Biochemist: How does this 64-residue minibinder sit on its target, a DUF1801 domain-containing protein?

Target: MSSKQVTAHLAKLPQPQKSTLQELRKSILEVIPEAEEVISYGFPGYRINGKIICGFDAFKNHCSFFPHSSLVIPELEKELLNYKTSKGALQFAVDKPLPKSLVRKLIKTRMRLLAETK

Starting design: QNLSPEARLRRMIRQVYREGYERIARRAEAFLREAKSSGLSPEELDDEIESLINMVRLMVEDAQ

The two are predicted to dock like this:
Amino acid sequence: MSSKQVTAHLAKLPQPQKSTLQELRKSILEVIPEAEEVISYGFPGYRINGKIICGFDAFKNHCSFFPHSSLVIPELEKELLNYKTSKGALQFAVDKPLPKSLVRKLIKTRMRLLAETK
Amino acid sequence: QNLSPEARLRRMIRQVYREGYERIARRAEAFLREAKSSGLSPEELDDEIESLINMVRLMVEDAQ
């Protein structure tokens, strides 16, 4: 059910954002195939054990990856030097998907930090 | 200036309304309600709200 909602959300996007975020969706599910796809805060999110691990959306002039934590992006400062970032959002070009290896680092960092803050 | 993350987000929402971005402000209110109903610990909730502040800022910048 929630995967259908994510599919519908992506279907509404203009190109190239649609194709770029379809690639991101694929990368996320390769890293965390057990995650439930949901719509959270009005955009696609990936939930494990009741916690949102990450999400994304498209904007007019960029796409954004949301780690759902203010701690993830600062930990990966060196890996993210070529991207526009804030503590809560990683921006990337509408036609340049995030590399799978970077998506893996973002997700693994989020999951590690969650395990440490019980 | 030592406001909680929730208080800072509520202040931001008021400012977003004043700037004329009503749709974004209503989304931000919904974000806050969703975060508070998610069963997060106080520390987790504060961290999530910090992320929401950044998301709202990005949405306003994109609308300009």

Structural biologist: All structures and binding effects here are computed, not measured. The binder's second helix gathers Arg27, Phe31 and Glu34 around the target's loop residue Tyr41. Its third helix runs from target Lys51, past the loop carrying His68, Ser69 and Ser70, to an aromatic patch of Phe43, Phe66 and Phe59.

Biochemist: With that as our working design, would mutating methionine 55 to threonine hurt the binder's grip?

Structural biologist: Yes, it is predicted to weaken binding. Met55, on the third helix, rests against target Phe43 and Phe66. The shorter, more polar threonine hardly reaches them, probably leaving their rings poorly covered.

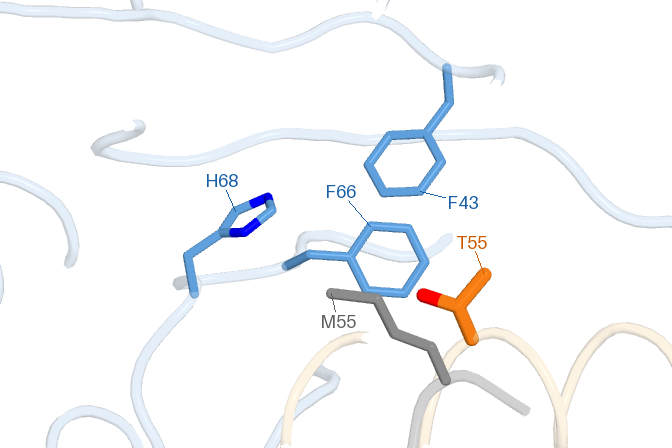
Methionine 55 (gray, old) to threonine (orange, new), with target Phe43, Phe66 and His68 in blue. These views use one predicted model apiece and draw its polar contacts as dashes; the discussion ignores those that don't recur across predictions.

Biochemist: Do glutamate 48 to lysine and aspartate 62 to serine raise, lower or preserve binding?

Structural biologist: They lower predicted binding sharply. Glu48 hydrogen-bonds to target Tyr41 and His68, and Asp62 to the backbone of target Lys60. The variant cannot be placed reliably, and the two effects cannot be separated.

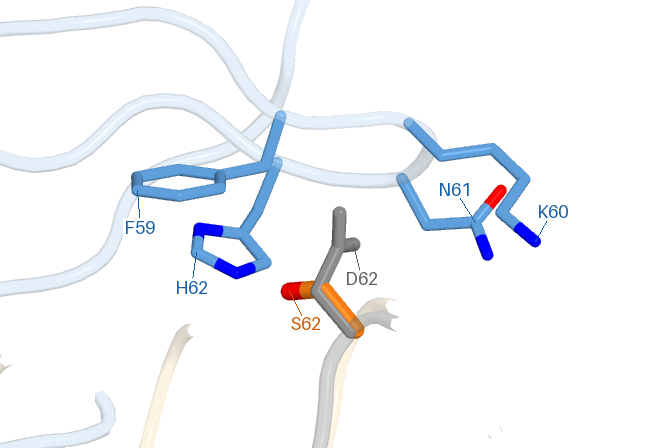
Aspartate 62 to serine, overlaid on the earlier pose, near target Phe59 and Lys60.

Biochemist: Will aspartate 62 to lysine let the binder engage more strongly?

Structural biologist: No, less strongly, by prediction. Asp62, near the third helix's end, lies against target Phe59 and Lys60. Two lysines might repel each other, though the new pose is uncertain.

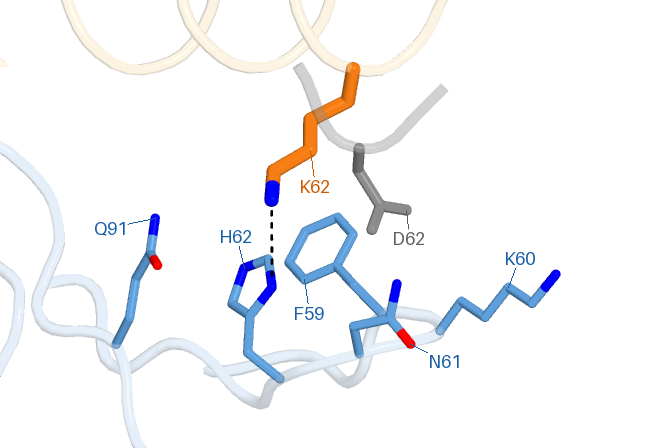
Aspartate 62 to lysine, near target Phe59, Lys60 and His62.

Biochemist: What happens with glutamate 44 to glutamine, glutamate 48 to isoleucine and aspartate 62 to tyrosine?

Structural biologist: Predicted binding goes down. The third helix loses three acids, including Glu44, which forms a salt bridge with target Lys51. Without a dependable pose, I cannot say what their replacements do.

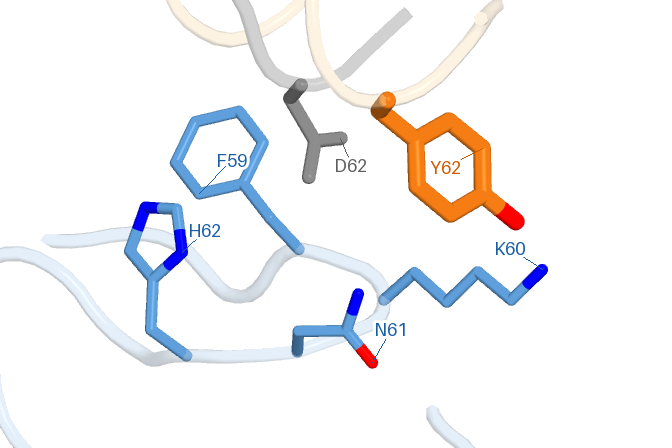
Aspartate 62 to tyrosine, near target Phe59, Lys60 and His62.

Biochemist: Does it bind better with glutamate 48 to leucine, serine 51 to alanine and asparagine 54 to glycine?

Structural biologist: No, about the same in the model, so the working design stands. Leu48 trades hydrogen bonds for packing against target His68. Ala51 touches target Ser69 without serine's hydrogen bond, and Gly54 exchanges contact with target Gly88 for a backbone bond to Ser86. Gains and losses may cancel.

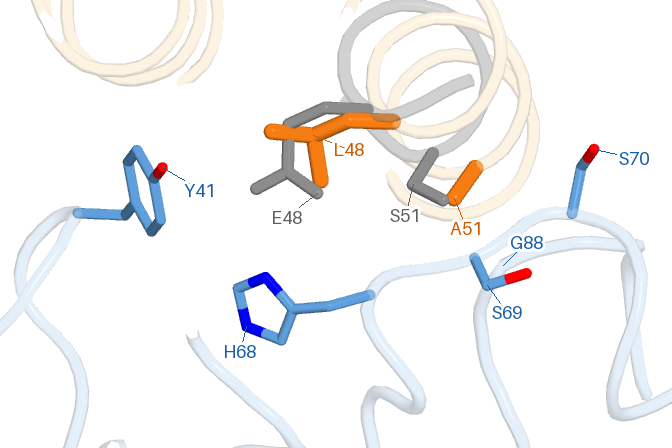
Serine 51 to alanine and glutamate 48 to leucine, near target Tyr41, His68 and Ser69.

Biochemist: Would arginine 27 to histidine, methionine 55 to glutamate and methionine 59 to lysine hurt its grip?

Structural biologist: Yes, modelled binding weakens greatly, with no reliable pose. Arg27's bond to the backbone of target Tyr41 is at risk, and charges replace methionines beside the target's phenylalanines. Burying charge there could be costly, but no mutation is isolated.

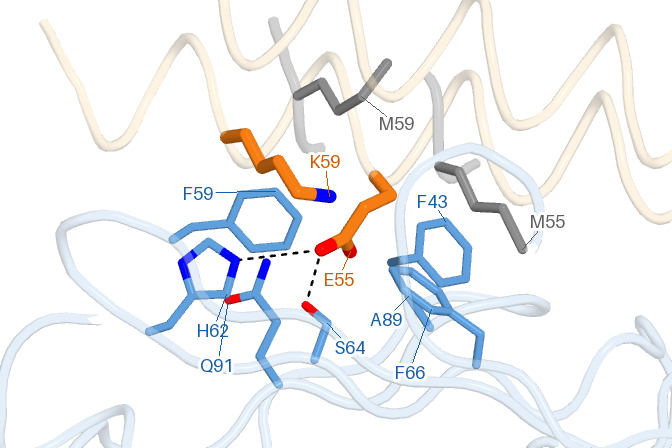
Methionine 55 to glutamate and methionine 59 to lysine, near target Phe43, Phe59 and Phe66.

Biochemist: Does glutamate 44 to arginine raise, lower or preserve binding?

Structural biologist: It lowers computed binding steeply. The acid paired with target Lys51 becomes a base, plausibly turning attraction into repulsion, although the variant's placement is unresolved.

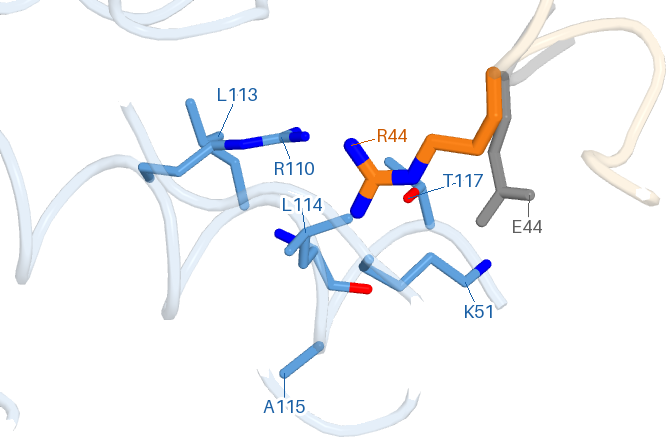
Glutamate 44 to arginine, overlaid on the earlier pose, near target Lys51 and Leu114.

Biochemist: Will arginine 27 to glutamate, phenylalanine 31 to leucine and asparagine 54 to valine strengthen engagement?

Structural biologist: No, it is expected to be far weaker. Arg27 and Phe31 both hold target Tyr41, while Asn54 meets target Gly88. Disturbing both loops may be too much, but there is no trustworthy pose to confirm it.

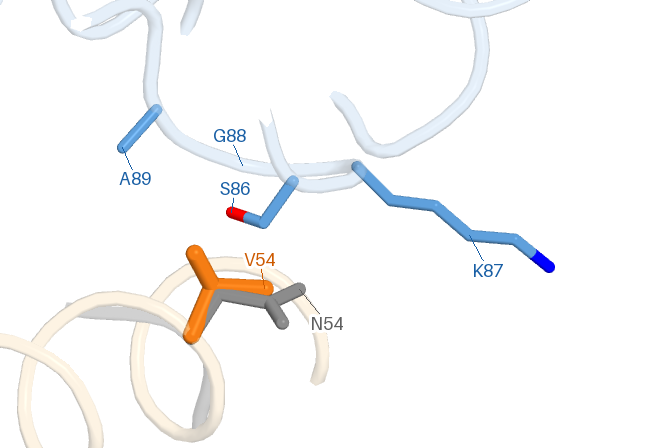
Asparagine 54 to valine, overlaid on the earlier pose, near target Ser86 and Gly88.

Biochemist: What happens with arginine 27 to tryptophan?

Structural biologist: Binding is predicted to fall. Flexible arginine reaches the backbone of target Tyr41, which a bulky ring may not manage. Where tryptophan would sit is unclear.

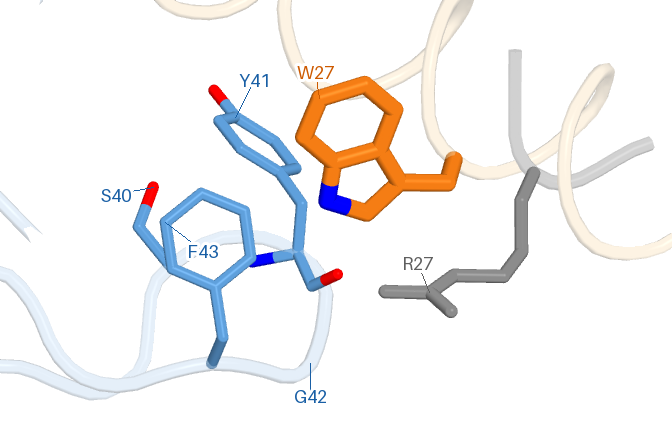
Arginine 27 to tryptophan, near target Tyr41 and Gly42.

Biochemist: Does it bind better with glutamate 48 to leucine alone?

Structural biologist: Yes, better by prediction, and Leu48 enters the working design. It gives up hydrogen bonds to target Tyr41 and His68 and nestles against Ile52 and His68. Those bonds may not have repaid the cost of stripping water from a charge. Binder Leu40, Glu43 and Glu44 also gain contact with target Lys51, Thr117 and Leu114, respectively.

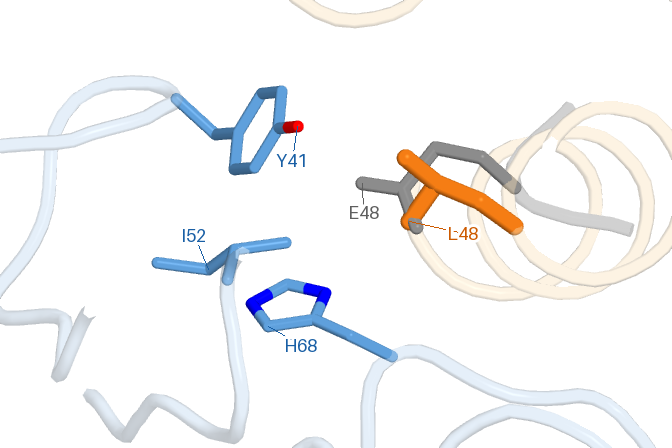
Glutamate 48 to leucine, near target Tyr41, Ile52 and His68.

Biochemist: Would adding serine 51 to alanine, asparagine 54 to glycine and methionine 55 to isoleucine hurt its grip?

Structural biologist: No, predicted binding improves greatly, and all three are kept. Ala51 stays against target His68 and Ser69 without its predecessor's hydrogen bond, while Gly54 only grazes target Ser86. Ile55 meets target Phe66, where methionine also reaches Phe43 and His68, and binder Leu58 leaves Phe66. These contacts don't explain the gain. But only Ile55 distinguishes this from the earlier, neutral Leu48, Ala51, Gly54 variant, so perhaps its stiffer side chain fits better.

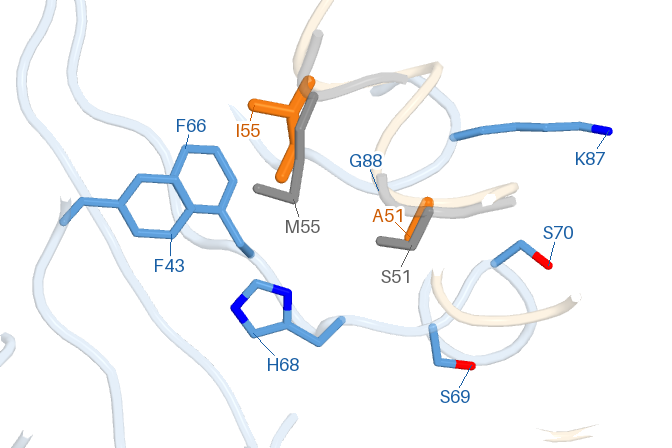
Methionine 55 to isoleucine and serine 51 to alanine, near target Phe66, His68 and Ser69.

Biochemist: Do aspartate 47 to glutamine and glycine 54 to asparagine raise, lower or preserve binding?

Structural biologist: They raise it in the model, and both carry forward. Asp47's hydrogen bonds to target Ser69 and Ser70 give way to a bond between the backbones of Gln47 and target Ser70, with packing on target Leu71 retained. The restored Asn54 lies against target Ser86 and Gly88.

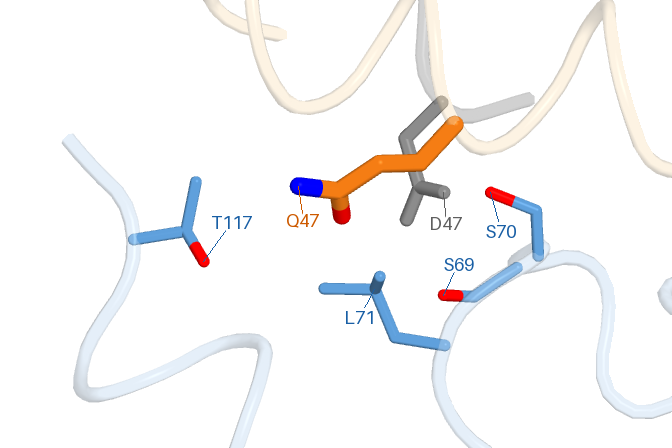
Aspartate 47 to glutamine, near target Ser69, Ser70 and Leu71.

Biochemist: Will returning glutamine 47 to aspartate let it engage more strongly?

Structural biologist: No, less strongly, as computed. Aspartate regains its bonds to target Ser69 and Ser70, while binder Asp62 loses packing on target Lys60. This isolates glutamine's advantage: a neutral side chain may be easier to bury beside target Leu71.

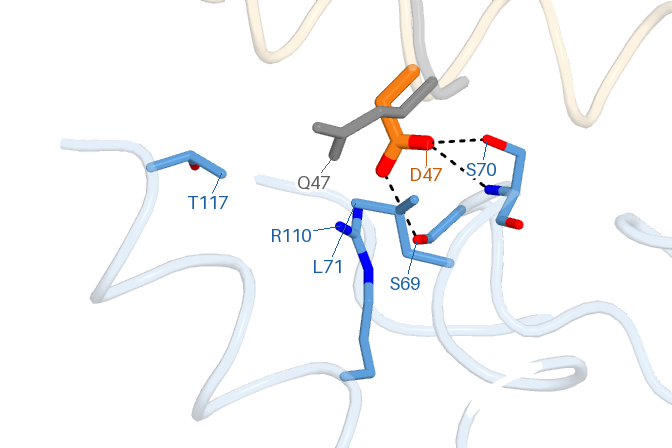
Glutamine 47 to aspartate, near target Ser69, Ser70 and Leu71.

Biochemist: What happens with valine 16 to alanine, leucine 48 to phenylalanine and alanine 51 to serine?

Structural biologist: Expected binding drops a long way. Position 16, on the first helix, has no lasting target contact, and positions 48 and 51 keep their partners. However, binder Glu34 and Leu52 lose contacts with the target's Ser40 and Tyr41 loop. The larger side chains might shift the binder, though none can be singled out.

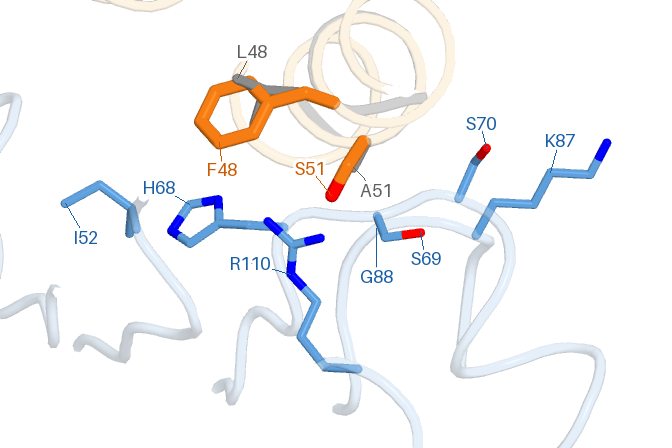
Alanine 51 to serine and leucine 48 to phenylalanine, near target Ile52, His68 and Ser69.

Biochemist: Does it bind better with glutamine 47 to arginine and leucine 58 to serine?

Structural biologist: No, much worse, by prediction. Arg47 loses the bond to target Ser70 and merely brushes Leu71 and Thr117. Ser58 bonds to target Gln91 but abandons leucine's packing against Phe59 and His62. Binder Ala51, Ile55 and Asp62 lose contacts too, suggesting the third helix loosens.

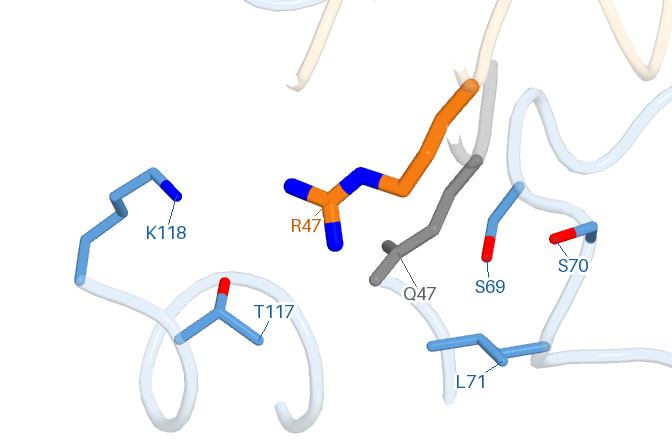
Glutamine 47 to arginine, near target Ser70, Leu71 and Thr117.

Biochemist: Would phenylalanine 31 to methionine, isoleucine 55 to valine and aspartate 62 to tyrosine hurt its grip?

Structural biologist: Yes, modelled binding weakens. Met31 still meets target Tyr41, and Val55 touches target Phe43 and Phe66, as Ile55 now does. Tyr62 trades backbone bonds with target Lys60 for a bond to Gln91 and packing on Asn61 and His62. Either that trade or the smaller hydrophobic side chains could be responsible.

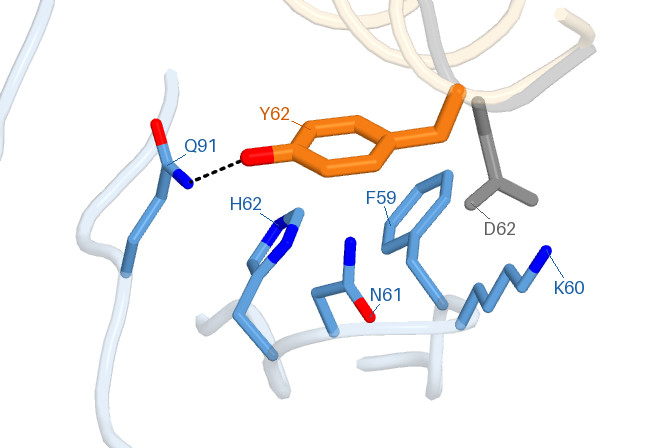
Aspartate 62 to tyrosine, near target Phe59, Lys60, His62 and Gln91.

Biochemist: Do arginine 27 to asparagine, glutamate 43 to glutamine and asparagine 54 to aspartate raise, lower or preserve binding?

Structural biologist: They roughly preserve predicted binding, and the working design stays. Asn27 loses the bond to target Tyr41, and Gln43 draws back from target Thr117. Asp54 adds hydrogen bonds to target Ser86 and the backbone of Lys87 and Gly88, which may compensate.

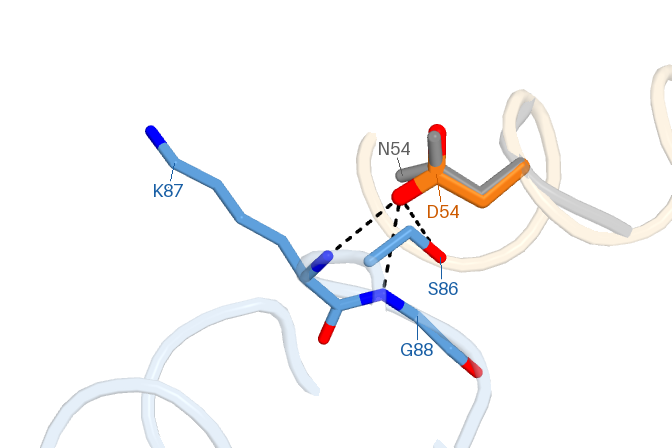
Asparagine 54 to aspartate, near target Ser86, Lys87 and Gly88.

Biochemist: Will glutamate 34 to serine strengthen engagement?

Structural biologist: No, it is computed to be far weaker. From the second helix, Glu34 hydrogen-bonds to target Ser40 and the backbone of Tyr41. Serine scarcely touches Tyr41 and seems too short to secure that loop.

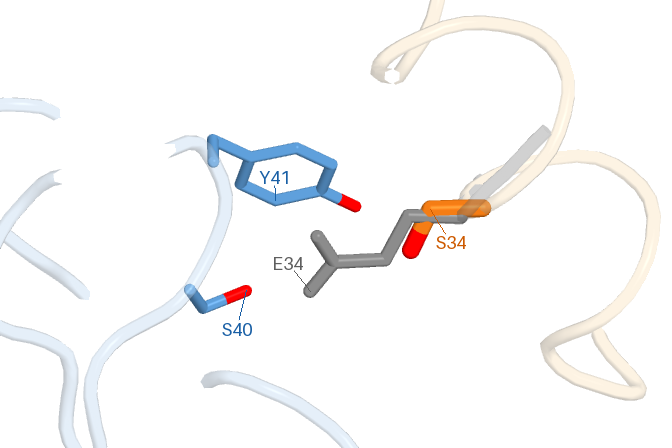
Glutamate 34 to serine, near target Ser40 and Tyr41.

Biochemist: What happens with arginine 27 to leucine and glutamate 34 to glutamine?

Structural biologist: Predicted binding falls sharply. Leu27 makes no stable contact, and Gln34 still bonds to target Ser40 and leans on Tyr41. Both bonds to that tyrosine's backbone disappear, a plausible cause, though each mutation's share is unknown.

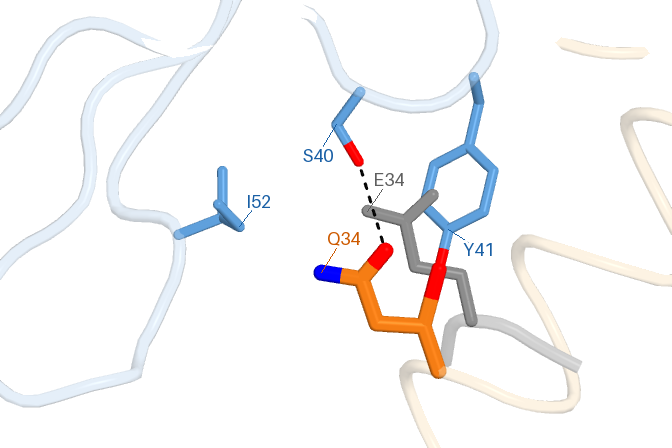
Glutamate 34 to glutamine, near target Ser40 and Tyr41.

Biochemist: Which design comes out best overall?

Structural biologist: The one carrying Gln47, Leu48, Ala51 and Ile55. It is predicted to bind far better than the start, with a confidently modelled interface.

Final design: QNLSPEARLRRMIRQVYREGYERIARRAEAFLREAKSSGLSPEELDQLIEALINIVRLMVEDAQ

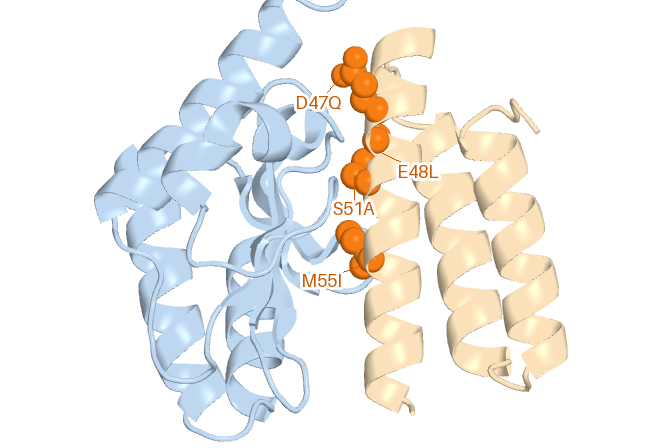
The final complex, with the target pale blue, the binder pale orange and side chains that differ from the start as orange spheres.

Biochemist: So what does this target want from a binder?

Structural biologist: The predictions favor acidic anchors around a largely nonpolar center. Glu34 secures the target's Tyr41 loop, supported by binder Arg27, Phe31 and Leu52. Glu44 pairs with target Lys51, and Asp62 meets the backbone of target Lys60.

Between them, they favor neutral Gln47 beside target Leu71, Leu48 against target His68, and Ile55 on target Phe43 and Phe66. Small Ala51 and hydrophobic Leu58 fit, though neither is varied alone, and position 54 appears to accept asparagine or aspartate.

They argue against positive charge at 44 or 62, a short side chain at 34, tryptophan at 27 and polar residues facing the aromatic patch. Extra hydrogen bonds are no guarantee: at 47 and 48, the predictions prefer the uncharged residue that makes fewer.